# Substitutions in a minibinder against a response regulatory domain-containing protein

The target is a response regulatory domain-containing protein from Acidobacteriota.

Target sequence: MTVPRHPPASERSARRVVLLVEDEPFVREATCHILKSAGFDVLPAADAQEAMEVYEHNKRRIDLLMTDLALPGRNGRQLAHDLRAASAEIPILLTSGYVEVDWEDDSHEPGTYFLPKPYCRAELVAMMEKILSKALRRRSASNAS

Starting binder sequence: SEEEEEELIEEFAKELEKDFSLQAVFAILKFLLKHAKSEEDVEKAFKTFESLFKKVPDEEDREILMFLLEKMKKEYKKKRKKKKQ

Here is the predicted structure of the unmutated complex.
């Protein structure tokens, strides 16, 4: 009796989980596709309230928050502050049009990263890998289960 | 106007050949579909975008663009059926 083998080890260890906050459904689904193809698991949310709910149900599994600064209602900067208060260790990637960002106000926050729009698939994936490679070792306590 | 639409499509094609922002691509598609005046215009737009997306050389980029296009086609058909009721 033979069991099919899955030889690609393109994703080396535990799958990295991204909480993705994007209000436009088509962009959210396409961004999920990009990230999943790059080897991430994705938990999507349409706004900041849904993001907090997803976080609360999954907080030990989430390795990175990715959010647009321009969300309806509570913006992504407020969401990042709320999540930082709930967990100091999650890296946060903020995306924004460069004209709306005061990078100096937020550039001093540890674990907060910025990706200016417009960006392409390769730039997004490279940024995610960079952030998560730096943060991977901080997950050791959460991986003890 | 038709001249403004052709300039937008040409600029769109240039962006697709090198790098593209997913949000920019979606914004252009949304704009053209919202301002289409007939079903014929919508069908022409979908065919034009499909042709442009199939020429994108990077396979992963092409997959993402075709995925987006198919989702928009399905949503347009759903909205059209609801309005005919």
């Amino acid at each position: 009796m033979t069991v099919p083998r899955h030889p690609p080890a393109s994703e080396r260890s535990a799958r990295r989980v991204v909480l993705l906050v994007e209000d436009e459904p088509f962009v959210r689904e396409a961004t999920c596709h990009i990230l999943k193809s790059a080897g991430f698991d994705v938990l999507p949310a349409a706004d900041a309230q849904e993001a907090m709910e997803v976080y609360e149900h999954n907080k030990r599994r989430i390795d990175l928050l990715m959010t647009d600064l321009a969300l309806p209602g509570r913006n992504g900067r407020q969401l990042a502050h709320d999540l930082r208060a709930a967990s100091a260790e999650i890296p946060i990637l903020l995306t924004s049009g460069y004209v709306e960002v005061d990078w100096e106000d937020d550039s001093h926050e540890p674990g907060t990263y910025f990706l200016p729009k417009p960006y392409c698939r390769a730039e997004l994936v490279a940024m995610m890998e960079k952030i998560l490679s730096k943060a991977l070792r901080r997950r050791s306590a959460s991986n003890a289960s | 106007s038709e001249e403004e639409e052709e300039e937008l499509i040409e600029e769109f094609a240039k962006e697709l050949e090198k790098d593209f922002s997913l949000q920019a691509v979606f914004a252009i598609l949304k704009f053209l579909l919202k301002h289409a005046k007939s079903e014929e215009d919508v069908e022409k737009a979908f065919k034009t975008f499909e042709s442009l997306f199939k020429k994108v050389p990077d396979e992963e980029d092409r997959e993402i663009l075709m995925f987006l296009l198919e989702k928009m086609k399905k949503e347009y058909k759903k909205k059209r059926k609801k309005k005919k009721q």

Structures and outcomes alike are computed rather than measured, with each effect drawn from a comparison of predicted interfaces.

## 1. E75->D

The model predicts that E75->D strengthens the interface relative to the starting design. In binder helix 4, glutamate and aspartate both rest against target F26. The substitution keeps the charge and shortens the side chain by a methylene group, but the unchanged contact does not explain the gain. This mutant becomes the reference, the design on which further substitutions are made and judged.

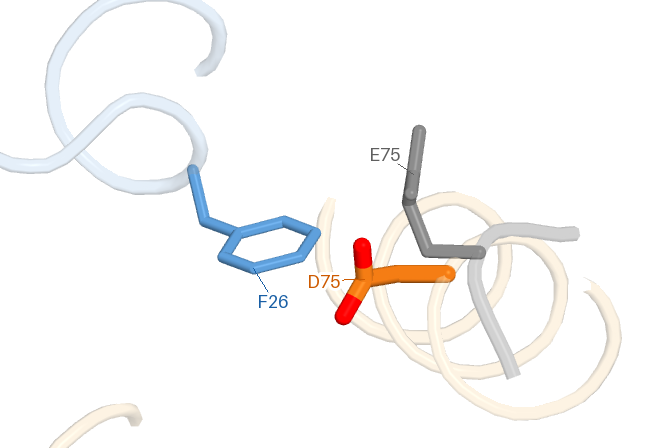
E75->D beside target F26, with the old side chain in gray, the new one in orange and the target in blue. Throughout, dashed lines are the polar contacts of just the one model drawn; a bond that most other predictions lack is treated as absent in the text.

## 2. K78->R

With K78->R, the binder's predicted hold on the target is neither tighter nor looser. Neither lysine nor arginine makes a lasting target contact from this part of helix 4, so the exchange of positive side chains probably has little to act on. The reference keeps K78.

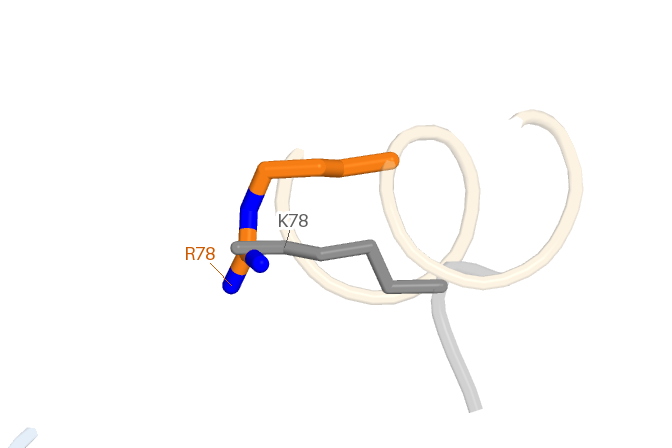
K78->R, with no target residue near enough to be drawn.

## 3. F20->V + D61->E + L68->N

The computed comparison places F20->V + D61->E + L68->N far below the reference, and the mutant is set aside. In the reference, binder loop residue F20 grazes target Y119, C120 and R121. In helix 4, D61 forms a salt bridge with target R121, and L68 lies against target F26.

The mutant cannot be placed reliably on the target, so its contacts are unknown. A polar amide beside an aromatic ring, a lengthened acid or a smaller loop residue could each be responsible.

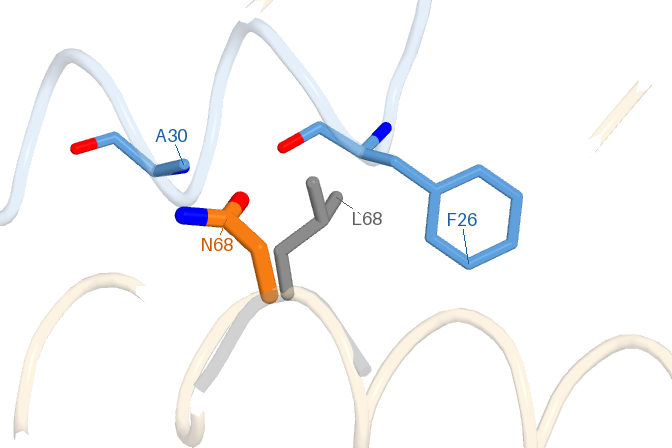
L68->N, with the mutant overlaid on the earlier design's pose, near target F26 and A30.

## 4. D19->G + I64->L + K71->L

The mutant D19->G + I64->L + K71->L is predicted to bind more tightly and becomes the reference. Glycine gives up the contact that binder loop residue D19 makes with target C120. In helix 4, L64 keeps isoleucine's contacts with target I34 and R121 but not H33. L71 still lies against target F26 and E29, without lysine's salt bridge to the latter.

Elsewhere, binder L22 gains a hydrogen bond between its backbone and that of target Y119. Binder L68 reaches target A30 as binder F67 leaves it, and binder D75 draws away from target F26. A better nonpolar fit may outweigh the lost salt bridge, although no substitution can be credited alone.

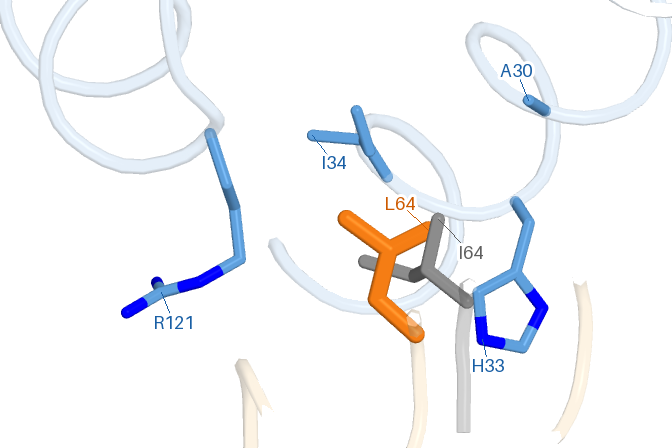
I64->L among target A30, H33, I34 and R121.

## 5. D61->W

According to the model, D61->W greatly weakens the interface. The aspartate in binder helix 4 pairs with target R121, whereas the mutant has no dependable bound arrangement. Tryptophan removes the negative charge and adds a large ring, so lost attraction, crowding or both may be at work. The reference retains D61.

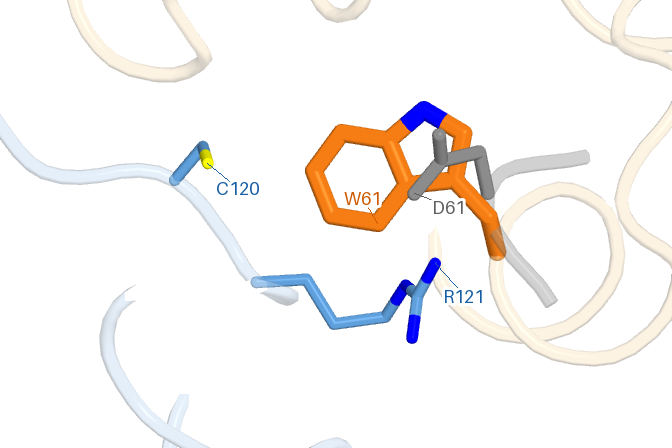
D61->W, superimposed on the earlier design's pose, near target C120 and R121.

## 6. F26->R

The predicted effect of F26->R in the binder is a tighter hold on the target. The original phenylalanine, in helix 2, rests against target E24 and the target's own F26. Arginine preserves the contact with that ring and forms a salt bridge with target E24. Its long stem and charged tip plausibly suit a site where an aromatic residue adjoins an acid.

Binder L22 gains contact with target I34 but loses its backbone hydrogen bond to target Y119, and binder Q23 leaves target K117. The mutant is carried forward as the reference.

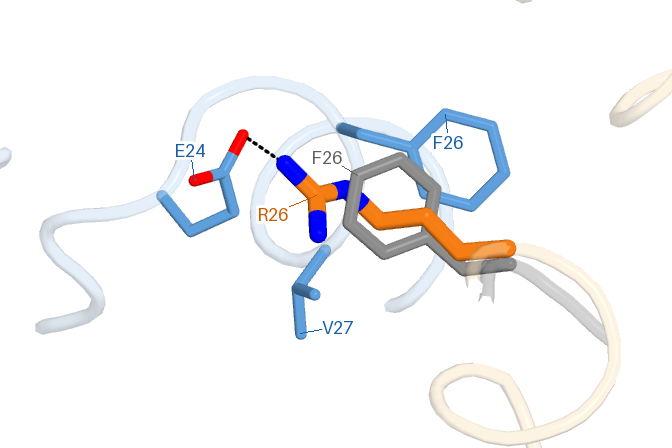
Binder F26->R beside target E24, F26 and V27.

## 7. L22->V

The prediction ranks L22->V above the reference, which it replaces. From binder helix 2, leucine contacts target A30 and I34, while valine meets target F26, V27 and A30. The shorter, branched side chain appears to fit this nonpolar stretch of the target helix better, suggesting that shape matters more here than hydrophobic bulk.

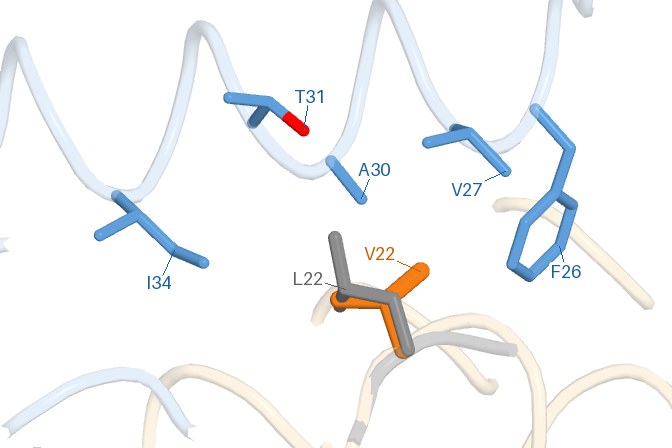
L22->V among target F26, V27, A30, T31 and I34.

## 8. E63->W + L68->M + D75->E

A binder carrying E63->W + L68->M + D75->E is expected to bind much as the reference does. All three positions lie in helix 4. Tryptophan replaces the hydrogen bond from E63 to target H33 with a glancing contact. Methionine meets target F26 and A30 as leucine does, and either acid at position 75 only brushes target F26. The individual effects may be small or may cancel, and none of the substitutions is kept.

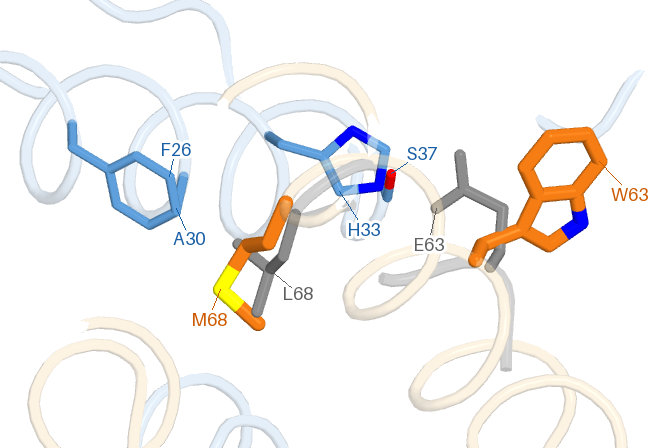
L68->M and E63->W with target F26, A30, H33 and S37.

## 9. L71->M

In the model, L71->M leaves the strength of the interface about the same. Leucine in binder helix 4 lies against target F26 and E29, and the more flexible methionine also reaches target A30. The added contact brings no clear benefit, perhaps because both side chains already cover the aromatic ring. L71 stays.

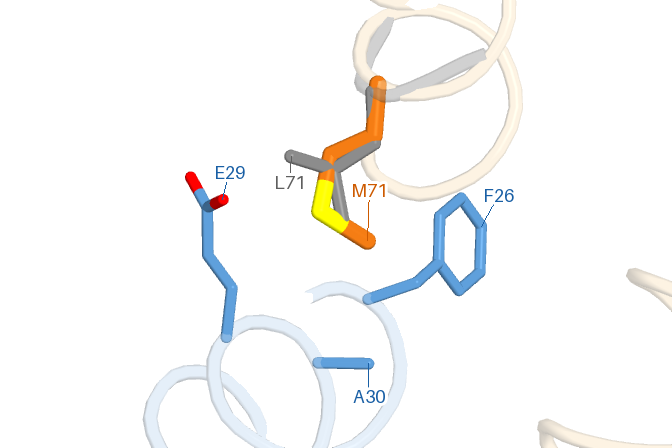
L71->M beside target F26, E29 and A30.

## 10. L68->W

For L68->W, the computed result is a far looser hold on the target. Leucine in binder helix 4 fits against target F26 and A30, but with tryptophan no trustworthy placement of the binder emerges. The likely inference is that an indole ring is too large for the space between the helices. The reference is unchanged.

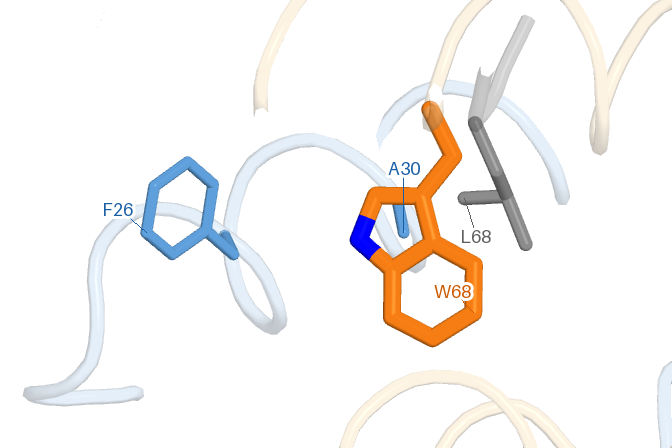
L68->W with target F26 and A30.

## 11. L68->V

The computed comparison puts L68->V level with the reference. Valine keeps the contact with target F26 but falls short of target A30, and binder V22 loses touch with target V27. This helix 4 position thus seems to accept a smaller aliphatic residue much more readily than a bulky aromatic one. Leucine is retained.

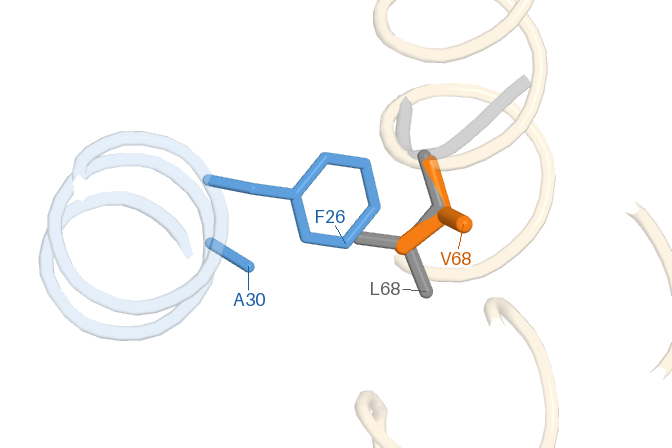
L68->V next to target F26 and A30.

## 12. R26->K

With R26->K, the binder is predicted to bind about as tightly as the reference. Lysine in helix 2 reproduces both arginine's salt bridge to target E24 and its contact with target F26. The useful feature therefore appears to be a positive charge on a long side chain, which either residue supplies. The reference keeps R26.

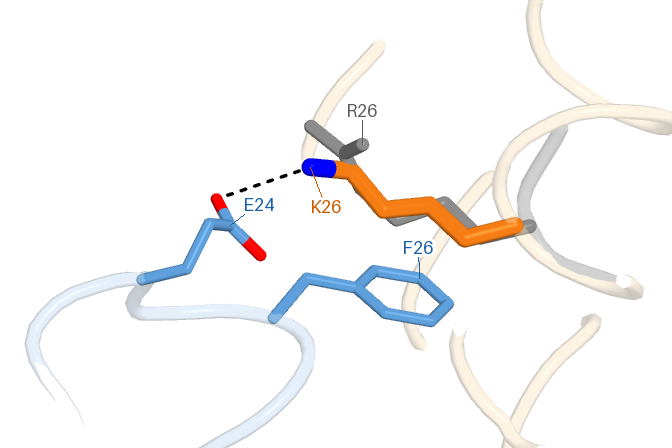
Binder R26->K facing target E24 and F26.

## 13. E60->R

The model indicates that E60->R leaves the interface about as strong as before. Glutamate in binder helix 4 lies along target R121 and forms a salt bridge with it. Arginine stays in contact but brings like charges together, which would ordinarily be unfavorable. Binder D58 and D61 may already satisfy target R121, though the contacts do not settle this. The substitution is not adopted.

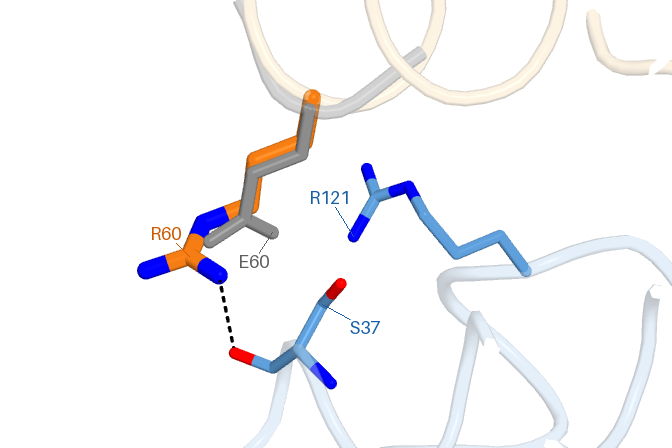
E60->R near target S37 and R121.

## 14. E60->D

The substitution E60->D neither tightens nor loosens the predicted hold. Although shorter, aspartate maintains both the close contact and the salt bridge that glutamate makes with target R121. An even outcome is consistent with this conserved chemistry, and binder E60 remains.

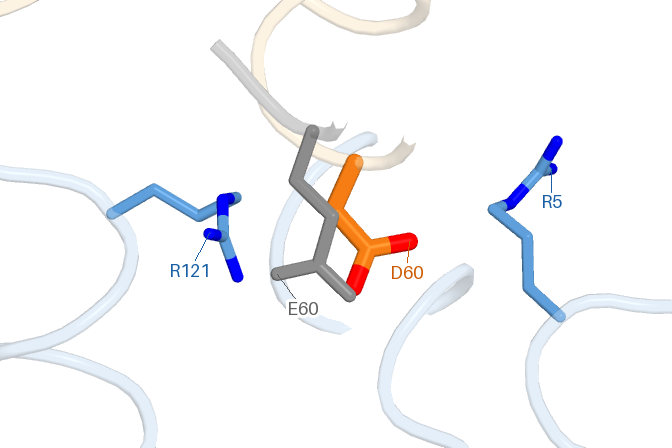
E60->D with target R5 and R121.

## 15. F67->R

The prediction places F67->R below the reference. Phenylalanine in binder helix 4 rests against target H33, and arginine keeps that contact while adding a salt bridge to target E29. Meanwhile, binder L64 trades its contact with target R121 for one with target H33.

The new charge pair may not repay the loss of the aromatic ring or the nearby rearrangement. The same exchange is favorable at binder position 26, so its value evidently depends on the surroundings. F67 is kept.

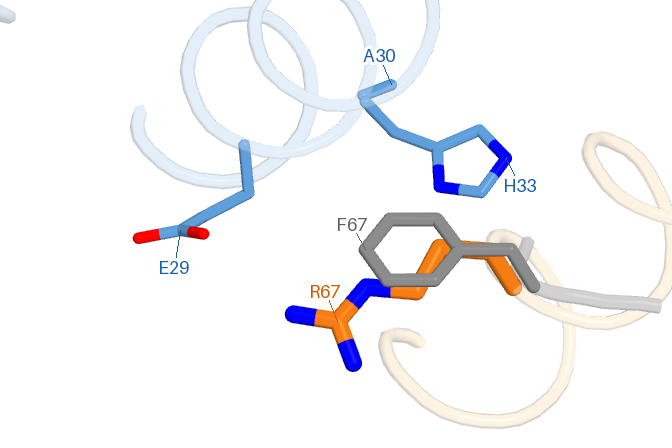
F67->R beside target E29, A30 and H33.

## 16. S21->P

The S21->P mutant is predicted to bind more loosely. Serine in the binder loop only skims target P118 and Y119, whereas proline settles against target P118. Binder V22 gains a backbone hydrogen bond to target Y119 but leaves target F26. Binder Q23 moves from target V27 to target K117 and P118, and binder L64 loses target R121.

Proline's rigid backbone may draw this segment toward the target loop at the expense of more useful contacts on the target helix. The reference retains S21.

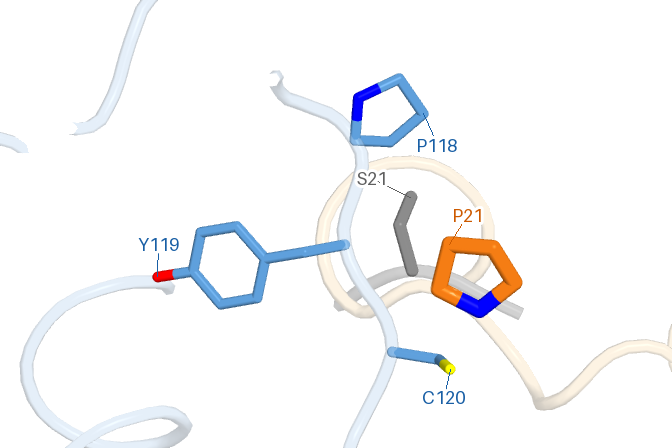
S21->P near target P118, Y119 and C120.

## 17. E60->K

The model finds that E60->K leaves interface strength essentially unchanged. Lysine still lies against target R121, but glutamate's salt bridge is gone. Together with the arginine and aspartate mutants, this suggests that charge at binder position 60 contributes little. The reference stays as it is.

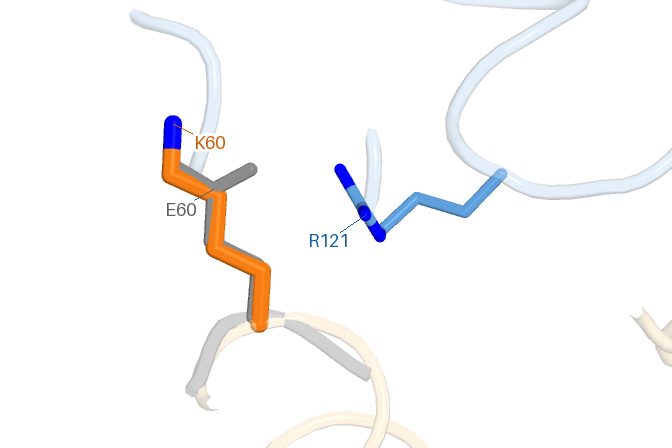
E60->K alongside target R121.

## 18. S21->N + D61->N + D75->N

The combined effect of S21->N + D61->N + D75->N is a looser predicted hold, and the mutant is not carried forward. In the binder loop, N21 meets target P118 more fully than serine does. In helix 4, N61 offers target R121 a hydrogen bond in place of a salt bridge, and N75, like aspartate, only grazes target F26.

Loss of charge at position 61 is a plausible cause, in keeping with D61->W. However, S21->P also pairs closer contact at target P118 with a poorer outcome, so the cause remains unresolved.

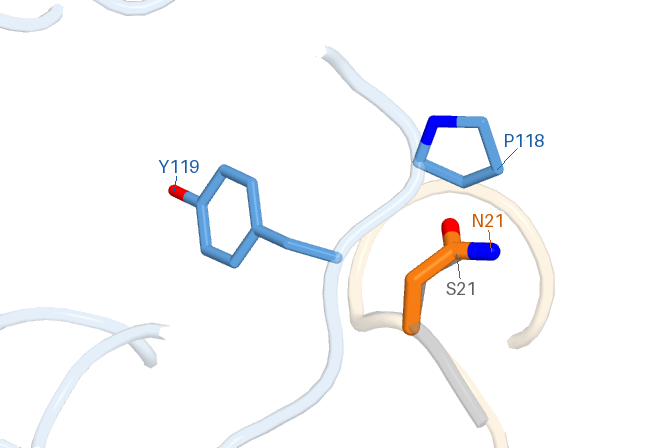
S21->N beside target P118 and Y119.

## The resulting design

The best design overall is the mutant from section 7, which carries D19->G + L22->V + F26->R + I64->L + K71->L + E75->D. It is predicted to bind far better than the starting design, and its interface is modelled with confidence.

Final binder sequence: SEEEEEELIEEFAKELEKGFSVQAVRAILKFLLKHAKSEEDVEKAFKTFESLFKKVPDEEDRELLMFLLELMKKDYKKKRKKKKQ

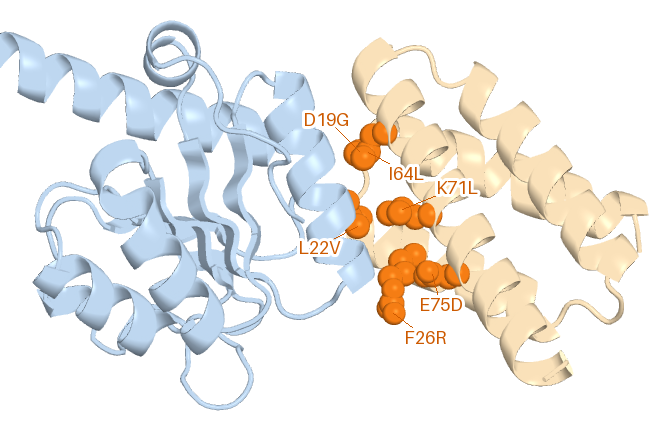
The whole final complex, with the target in pale blue, the binder in pale orange and side chains that differ from the start as orange spheres.

## What the predictions favor

The predictions favor a binder that covers the target helix around F26, V27, A30 and I34 with moderately sized nonpolar side chains. In binder helix 2, valine is preferred to leucine at position 22, with Q23 also meeting target V27. In helix 4, L64, L68, L71 and M72 extend this surface, and valine at 68 or methionine at 71 serves about equally well. Binder F67 and E63 meet target H33, the former by its ring and the latter by a hydrogen bond.

Charge pairs flank this nonpolar center. Target E24 is best served by a long basic residue, arginine or lysine, at binder position 26. Target R121 pairs with binder D58, E60 and D61. Position 60 accepts either charge and position 58 is untested, while every mutant that replaces D61 fares worse, although only tryptophan is tested alone.

The predictions therefore favor keeping aspartate at binder position 61 and avoiding tryptophan at 61 or 68, arginine at 67 and proline at 21. They give no reason to add a contact or salt bridge for its own sake, particularly where it disturbs the existing fit against the target helix.